The target is RNA polymerase subunit sigma-70 from unclassified Acidobacteriota.

Target sequence: MDDHGLLERVRRGDQQAFSRLYALYQSAIYRYAMHMCGAAAADDVVQDTFVALLGRPARYDPSRGSILSYLFGIARHHVSKQLAVRGNESPLDTPDDVVDDATPLDLVSRDELVGQVRDAIQSLPPAYREAVVLCELQEMDYATAAAIMHCPIGTVRSRLHRAKAMLMTKLAARQGAPLATTRPTR

Starting minibinder sequence: NEIEKEKDELWEEYKKEFRELLKEWREAIENGDEKADEIAEEIIELMVDYVLERLRRFDLYDYLQELLNQ

Predicted complex (target, then binder):
Amino acid sequence: MDDHGLLERVRRGDQQAFSRLYALYQSAIYRYAMHMCGAAAADDVVQDTFVALLGRPARYDPSRGSILSYLFGIARHHVSKQLAVRGNESPLDTPDDVVDDATPLDLVSRDELVGQVRDAIQSLPPAYREAVVLCELQEMDYATAAAIMHCPIGTVRSRLHRAKAMLMTKLAARQGAPLATTRPTR
Amino acid sequence: NEIEKEKDELWEEYKKEFRELLKEWREAIENGDEKADEIAEEIIELMVDYVLERLRRFDLYDYLQELLNQ
């Protein structure tokens, strides 16, 4: 698909081209915002992203990346504002307590596992959470994620590696002593 | 419905690998094999991998179902 052609039509006020871009990208932006700052804020992030596109379509620079990475850059700005309003990683969505029941691995329910890892993702620091969301959930290549995150590709790779290790540590603690083999080193 | 069948199929694929790793883990524990810790990490990694795939495929659908149930 030719993103550059659609943006040129948007620049000329073509409402059908804008509707096409919205249809192509709004759910990806929503998913990003939902995982980064929660479902309640995600609609606002999508709206603000596409309003900004309407107001400043000429600010897109093809040499810096695709329209997708440009839209995610706008969305990232609005996500950052949402996270700043919340302050630190306030646990309003955090599970009640660390689960003490040791569930054998062959008895772990599918739904319990999904909940545990989803909670772990929400508890990651934002930079690490973003790497997981962009690279794993959105399946972006590292170059695209790096453009969105404004960091070198190597930083994307290292953040993703560490984020996955953090998820594994959090999940191991929930599984009890037999599988909690990764001890925190200080 | 069709999405719920896809969720079940995904789980069955991962559950087979879980069972194989659990068998290896139990055998390593019984033999005092120091690889038991390594296998336990593989099991935890498989759990994370499953959930990331589950979220990748179905997160919007799950959100809509949660919204409709409120």

Nothing here is measured in a lab: structures and outcomes alike are computed predictions.

Are Glu41Ile, Met47Tyr, Tyr50Met and Leu52Asn together likely to strengthen binding? On the binder's second helix, Glu41 grazes target Met168, Met47 nestles among target Leu105, Leu113, Leu171 and Gln175, Tyr50 meets target Arg110 and Leu113, and Leu52 rests on target Glu136.

No, they probably weaken it greatly, so the starting design remains the parent sequence, the best so far and the base for new edits. The variant cannot be placed reliably on the target, leaving no contacts to explain the drop.

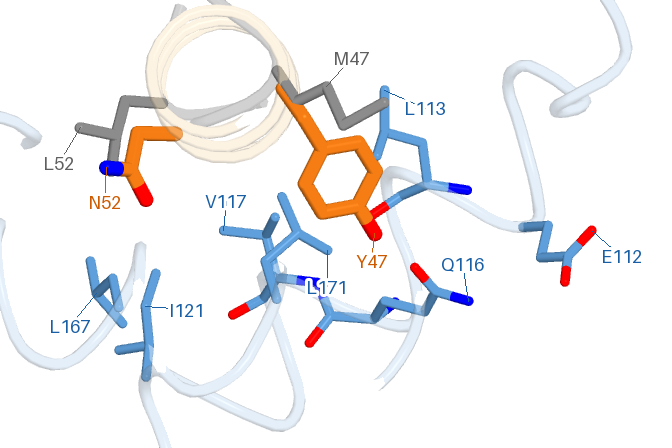
Met47Tyr and Leu52Asn are overlaid on the earlier pose near target Leu113, Val117 and Leu171, with old side chains gray, new ones orange and target residues blue. The close-ups each come from a single predicted structure, whose polar contacts are dashed; only those that persist from model to model count as bonds in the text.

How does Asp59Glu compare with the parent sequence? Late in the second helix, binder Asp59 forms a salt bridge with target Arg31, hydrogen-bonds to His35 and touches Met34.

It probably underperforms. Glutamate keeps those partners and adds a bridge to target Arg118, but binder Glu66 loses its own bridge there, and binder Tyr63 leaves target Met34 and Ala39. The charge is unchanged, so the extra length may be unsettling the neighbors.

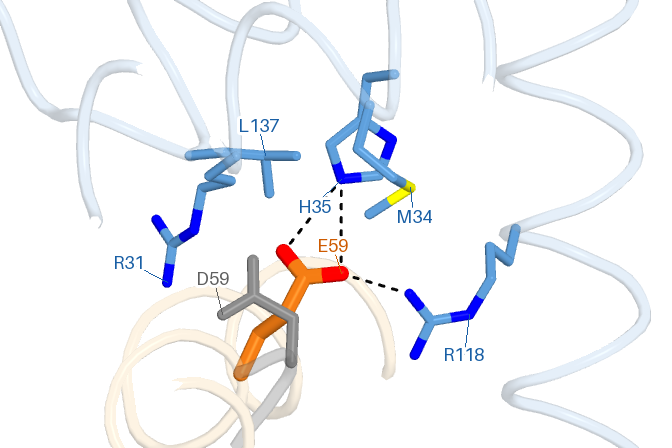
Asp59Glu is shown with target Arg31, Met34, His35 and Arg118.

Does Met47Lys compromise binding? It puts a charge where the binder's methionine lies against target Leu105, Leu113, Leu171 and Gln175.

No, it is a predicted improvement, and it joins the parent sequence. Lysine still lies against target Leu113, Leu171 and Gln175, and adds hydrogen bonds to Gln175 and the Asp106 backbone. Its long carbon stem likely stands in for methionine while its amino tip satisfies polar groups nearby.

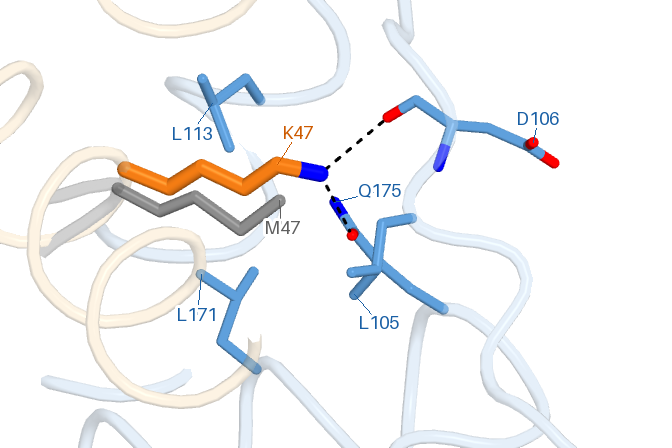
Met47Lys is shown among target Leu105, Asp106, Leu113, Leu171 and Gln175.

True or false: would a variant with Tyr14Phe, Trp25Tyr, Arg54Leu and Arg56Ser outperform the parent sequence? On the binder's first helix, Tyr14 touches target Leu107 and Leu113, and Trp25 touches target Leu105. On the second, Arg54 sits near the like charge of target Arg110, while Arg56 bridges to target Glu139.

False, the two are predicted to tie, so the edits are dropped. Both new rings keep their partners, leucine removes the charge conflict, and serine gives up the bridge but retains a backbone hydrogen bond to target Arg31. The effects may be small, or may cancel.

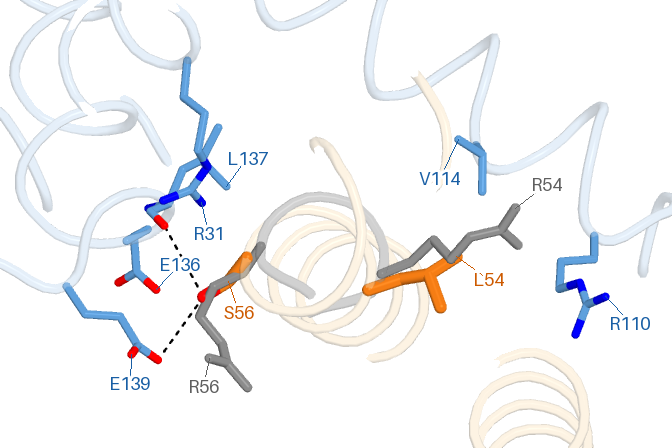
Arg56Ser and Arg54Leu appear with target Arg31, Arg110, Val114 and Glu139.

Would Arg56Glu hurt how this binder sticks? It reverses the charge of a residue that pairs with target Glu139 and leans on Leu137.

No, it likely has no real effect, and the parent sequence stands. Despite facing a like charge, glutamate still touches both target residues and keeps the backbone hydrogen bond to target Arg31. The salt bridge apparently contributes little.

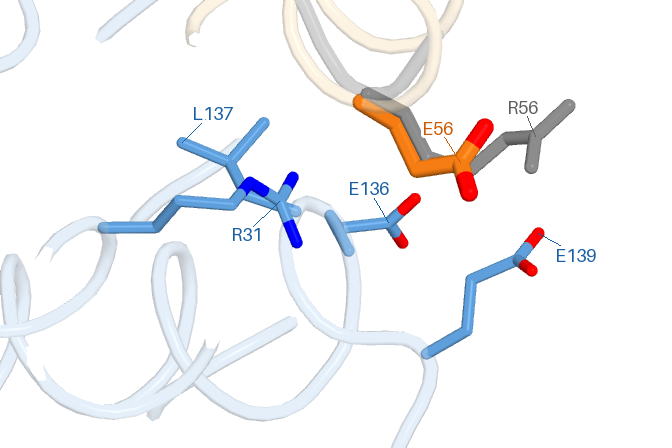
Arg56Glu is drawn beside target Arg31, Leu137 and Glu139.

What are Lys7Ala, Glu45Lys, Arg54Val and Tyr63Lys likely to do to binding? Binder Lys7 and Arg54 lie near target Arg110, binder Glu45 pairs with target Lys164, and binder Tyr63 hydrogen-bonds to target Tyr30.

They likely diminish it. The new Lys63 finds target Asp43, but binder positions 45 and 49 both lose their bridges to target Lys164. Breaking that acidic grip is a plausible cost, though four simultaneous edits leave the blame uncertain.

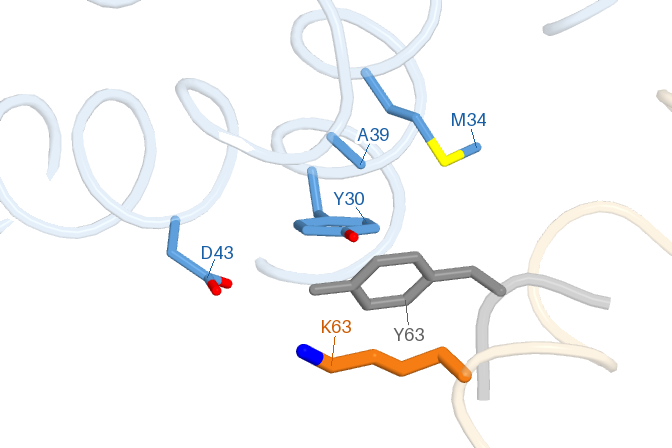
Tyr63Lys is shown with target Tyr30, Met34 and Asp43.

Are Asp8Glu, Leu22Ile, Glu41Val and Leu52Thr likely to strengthen binding? In that order, the old residues bridge to target Arg110, graze Leu105, touch Met168 and rest on Glu136.

No, they probably weaken it severely. Glu8 fails to keep the bridge, and binder Val48 loses target Met168, although Thr52 still meets target Glu136. The lost bridge and a shorter, more polar residue at 52 may both matter, but the contacts change little for so large a drop.

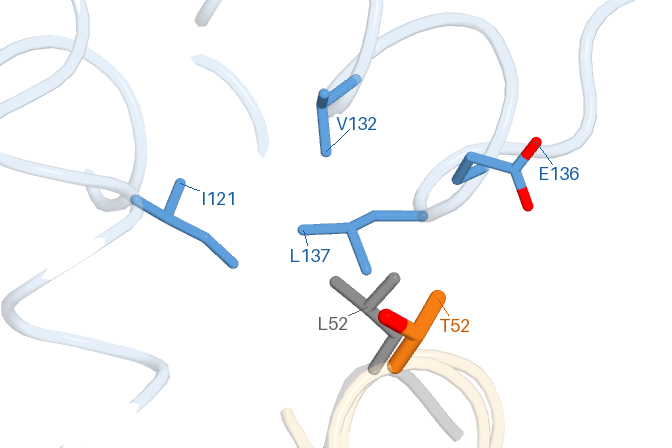
Leu52Thr appears with target Ile121, Val132, Glu136 and Leu137.

How does a variant with Trp25Tyr, Lys47Met, Leu52Phe and Asp59Gly measure up? Binder Trp25 and Leu52 touch target Leu105 and Glu136 respectively. Binder Lys47 hydrogen-bonds to target Asp106 and Gln175, and binder Asp59 holds target Arg31 and His35.

It probably underperforms the parent sequence. Phenylalanine reaches widely, adding target Val132, Leu137, Lys164 and Leu167, but the polar bonds at binder positions 47 and 59 vanish. Since the single edits already favor lysine and aspartate there, those losses likely outweigh any gain in packing.

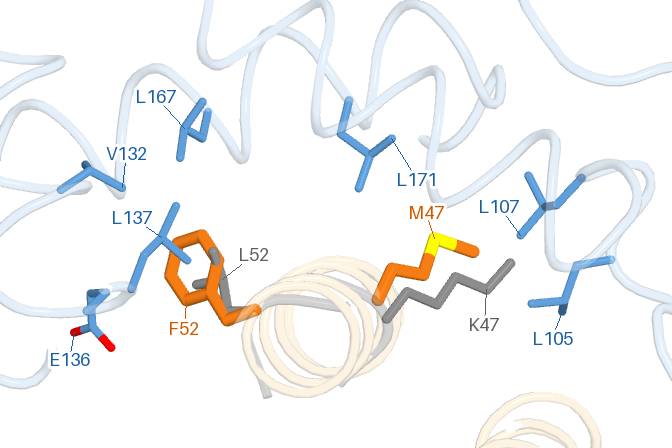
Lys47Met and Leu52Phe are shown with target Val132, Glu136, Leu137, Leu167 and Leu171.

Do Arg19Leu, Ile29Val, Arg54Tyr and Tyr63Ala compromise binding? Binder Arg19 and Ile29, on the first helix, make no lasting target contact. Binder Arg54 sits close to target Arg110, and binder Tyr63 hydrogen-bonds to target Tyr30.

No, they are a predicted improvement, and all four enter the parent sequence. Tyr54 settles on target Val114, binder Glu4 and Lys7 engage target Arg110, and the new Ala63 only brushes target Tyr30 and Met34. Trading a repelling charge for a ring may help, but no variant isolates that edit.

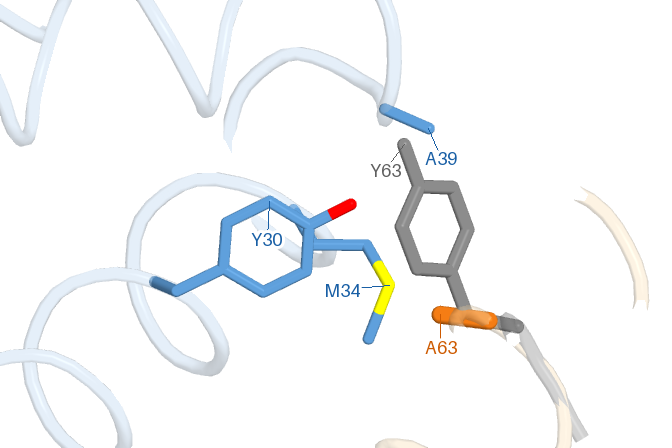
Tyr63Ala is drawn beside target Tyr30, Met34 and Ala39.

Would Leu55Lys hurt binding? This leucine on the binder's second helix lies against target His35 and Leu137.

Yes, it is predicted to hurt. Lysine keeps target Leu137 and reaches Ile121 but leaves His35, while binder Glu4 and Lys7 lose their bridge and packing with target Arg110. Unlike the lysine at 47, this one gains no hydrogen bond, so its charge probably goes uncompensated in greasy surroundings.

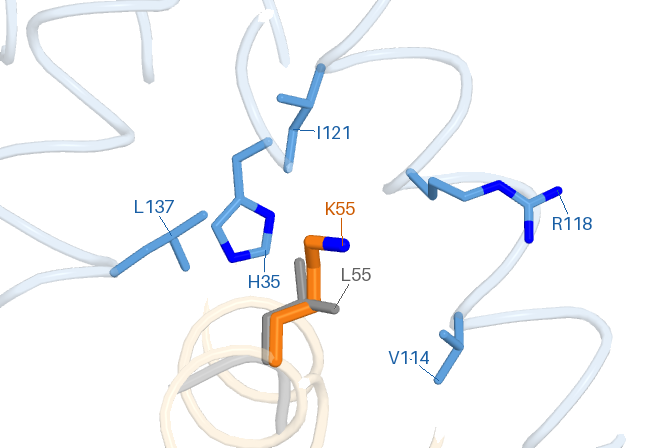
Leu55Lys is shown with target His35, Ile121 and Leu137.

What are Glu41Asp, Ile43Lys, Val51Ala and Leu55Glu likely to do? Binder Glu41 skims target Met168, and binder Ile43 touches target Leu105. Binder Val51 fits against target Leu113, Val114 and Val117, and binder Leu55 against target His35 and Leu137.

They likely diminish binding sharply. Lys43 and Glu55 form salt bridges with target Asp106 and Arg118 respectively, but alanine keeps only target Val117, and the binder's first helix loses packing with target Leu105 and Leu107. New charge pairs seem a poor exchange for this hydrophobic contact.

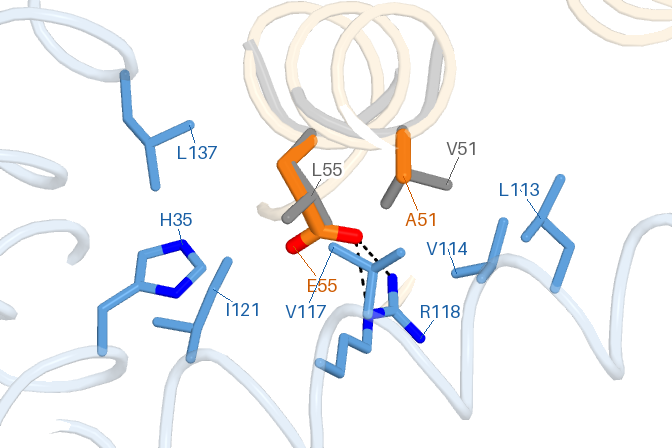
Leu55Glu and Val51Ala appear with target Leu113, Val114, Val117, Arg118 and Leu137.

Are Leu52Lys, Asp59Lys, Leu60Asp and Ala63Lys likely to strengthen binding? Binder Leu52 rests on target Glu136, and binder Asp59 pairs with target Arg31. Further along, binder Leu60 covers target Tyr30 and Arg31, and binder Ala63 brushes target Tyr30 and Met34.

No, they probably weaken it greatly. Lys52 gains a bridge to target Glu136, but the lysine at 59 confronts target Arg31 with a like charge, and the aspartate at 60 loses the leucine's packing. Damage around target Arg31 is a reasonable suspect, as is the charge at 52.

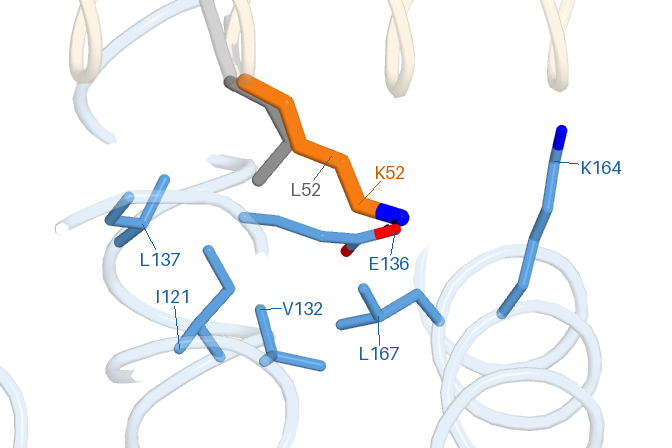
Leu52Lys is drawn with target Val132, Glu136, Leu137 and Lys164.

How does Leu60Gly compare with the parent sequence? It removes the binder side chain that lies across target Tyr30 and Arg31.

It probably underperforms. Glycine makes only glancing contact, and new backbone hydrogen bonds from binder Leu55 and Asp59 to target Arg31 apparently do not compensate. Lost packing is the likely reason, perhaps along with glycine's tendency to loosen a helix.

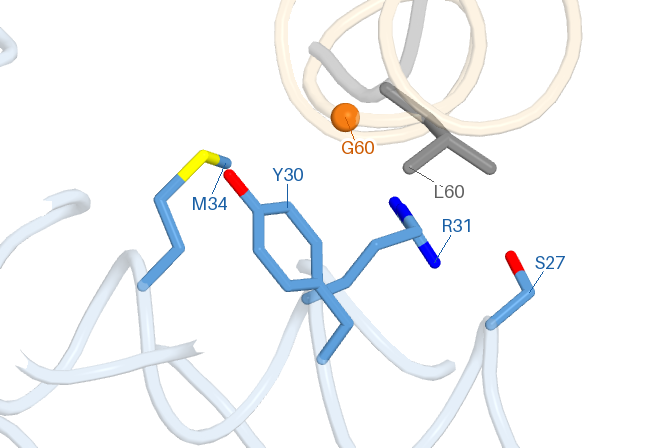
Leu60Gly is shown beside target Tyr30, Arg31 and Met34.

Do Glu4Lys, Phe18Met, Tyr50Phe and Leu52Met compromise binding? Binder Glu4 pairs with target Arg110, and binder Phe18 covers the target loop from Leu105 to Leu107. Binder Tyr50 and Leu52 touch target Leu113 and Glu136 respectively.

Yes, they are predicted to compromise it. Phe50 adds target Arg110, and the methionine at 52 finds target Ile121, Val132 and Leu137. However, binder positions 4 and 18 disengage, and binder Trp11, Tyr14 and Lys15 lose target Leu107. A looser first helix may contribute, but so may replacing Leu52.

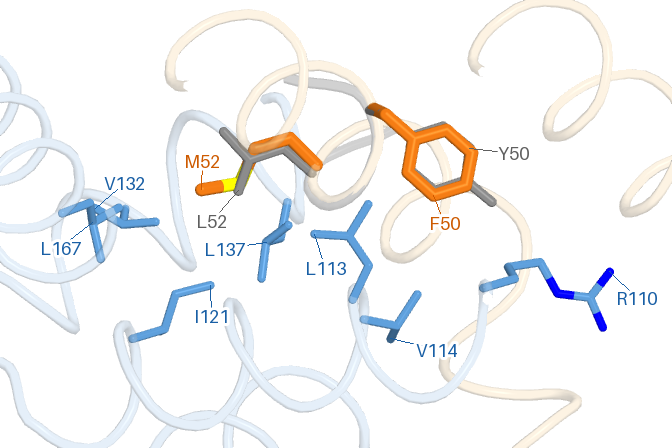
Leu52Met and Tyr50Phe appear with target Arg110, Leu113, Ile121, Val132 and Leu137.

True or false: would the Glu41Gln variant outperform the parent sequence? The binder's glutamate makes only light contact with target Met168.

False, a tie is expected, and the edit is not kept. Glutamine merely skims target Met168 and Leu179, which suggests that charge matters little at this edge of the interface.

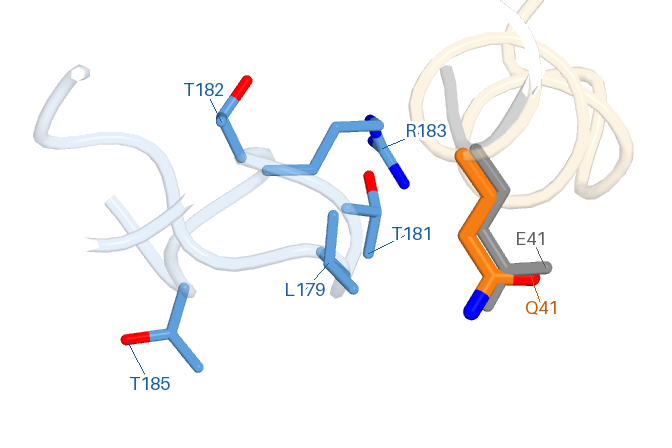
Glu41Gln is drawn near target Leu179, Thr181 and Arg183.

Would Leu22Ile, Ala40Ile, Leu55Lys and Arg56Gln hurt how the binder sticks? Binder Leu22 and Ala40 lie by target Leu105, binder Leu55 meets target His35 and Leu137, and binder Arg56 now bridges to target Glu136.

Yes, they are predicted to hurt. Both isoleucines press against target Leu105 and glutamine hydrogen-bonds to target Glu139, but lysine again trades target His35 for Ile121. The same first-helix contacts disappear as with Leu55Lys alone, so that edit could be enough to explain the result.

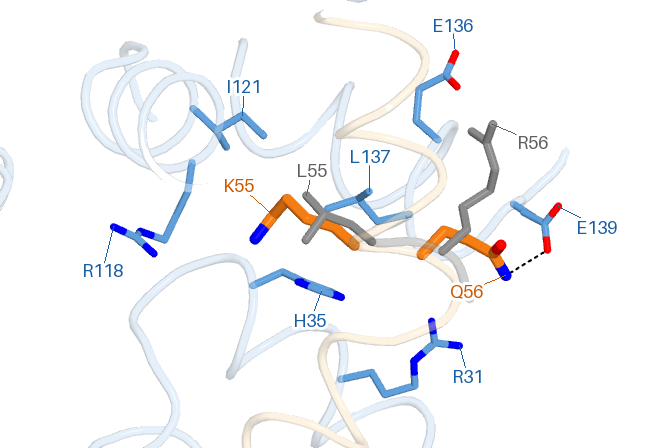
Arg56Gln and Leu55Lys are shown with target His35, Ile121, Glu136, Leu137 and Glu139.

What are Lys15Arg, Phe18Asp, Glu41Tyr and Ile43Leu likely to do to binding? Binder Lys15, Phe18 and Ile43 all touch the target's Leu105 to Leu107 loop, while binder Glu41 grazes target Met168.

Likely nothing, so the parent sequence stays. Much of the loop contact goes, while tyrosine spreads over target Met168, Arg183 and Pro184. Either that gain offsets the loss, or the loop packing matters less than it appears to.

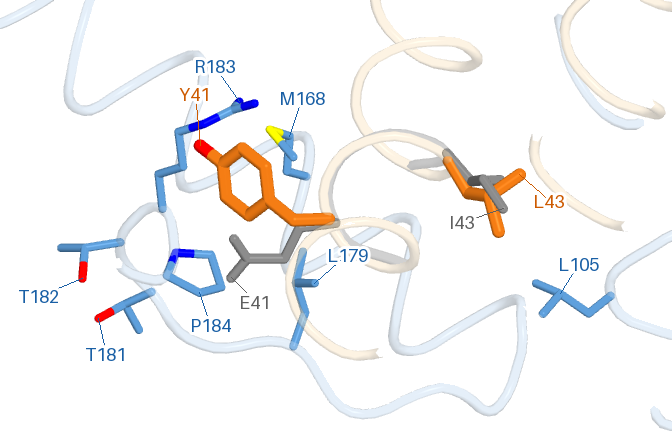
Glu41Tyr and Ile43Leu appear with target Leu105, Met168, Arg183 and Pro184.

Is Lys15Tyr likely to strengthen binding? This lysine on the binder's first helix leans on target Leu107.

No, it is probably neutral and is not carried forward. Tyrosine keeps that contact while binder Trp11 and Tyr14 lose theirs with the same leucine, again suggesting that this packing can vary at little cost.

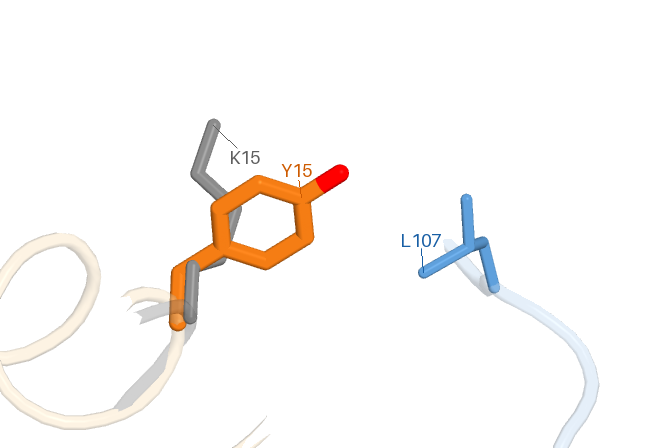
Lys15Tyr is shown beside target Leu107.

The best design overall carries Arg19Leu, Ile29Val, Met47Lys, Arg54Tyr and Tyr63Ala. Its interface is modelled with confidence, and it is predicted to bind far better than the starting design.

Final sequence: NEIEKEKDELWEEYKKEFLELLKEWREAVENGDEKADEIAEEIIELKVDYVLEYLRRFDLYDALQELLNQ

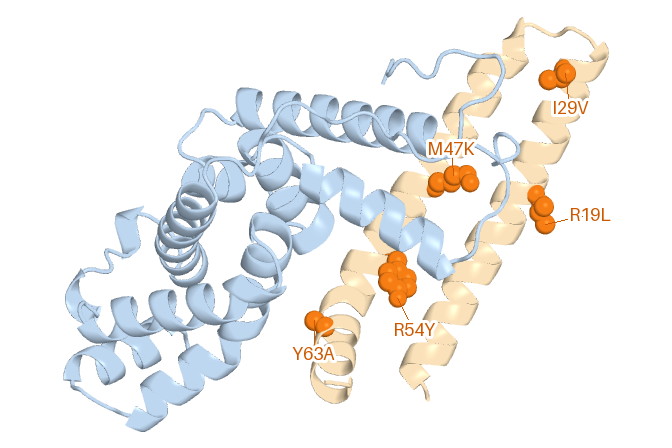
The whole final complex shows the target in pale blue and the binder in pale orange, with side chains that differ from the start as orange spheres.

So what does this target want from a binder? The predictions favor a hydrophobic stripe along the second helix: Ile44 and Val48 around target Met168, Val51 against target Leu113, Val114 and Val117, Leu55 against target His35 and Leu137, and Leu60 across target Tyr30 and Arg31. Binder Leu52 also seems worth keeping, since every variant replacing it fares worse, though always alongside other edits.

The predictions also favor well-placed polar groups, most clearly a lysine at 47 to reach target Gln175 and the Asp106 backbone, and a short acid at 59 for target Arg31 and His35. With less certainty, they support acids at 45 and 49 facing target Lys164, acids at 4 and 8 facing target Arg110, and tyrosine at 54 on target Val114. Binder positions 15, 41 and 56 appear tolerant. What they disfavor is a charge at 55, a longer acid at 59, stripping the side chain from 60, and giving up the central hydrophobic packing for extra salt bridges.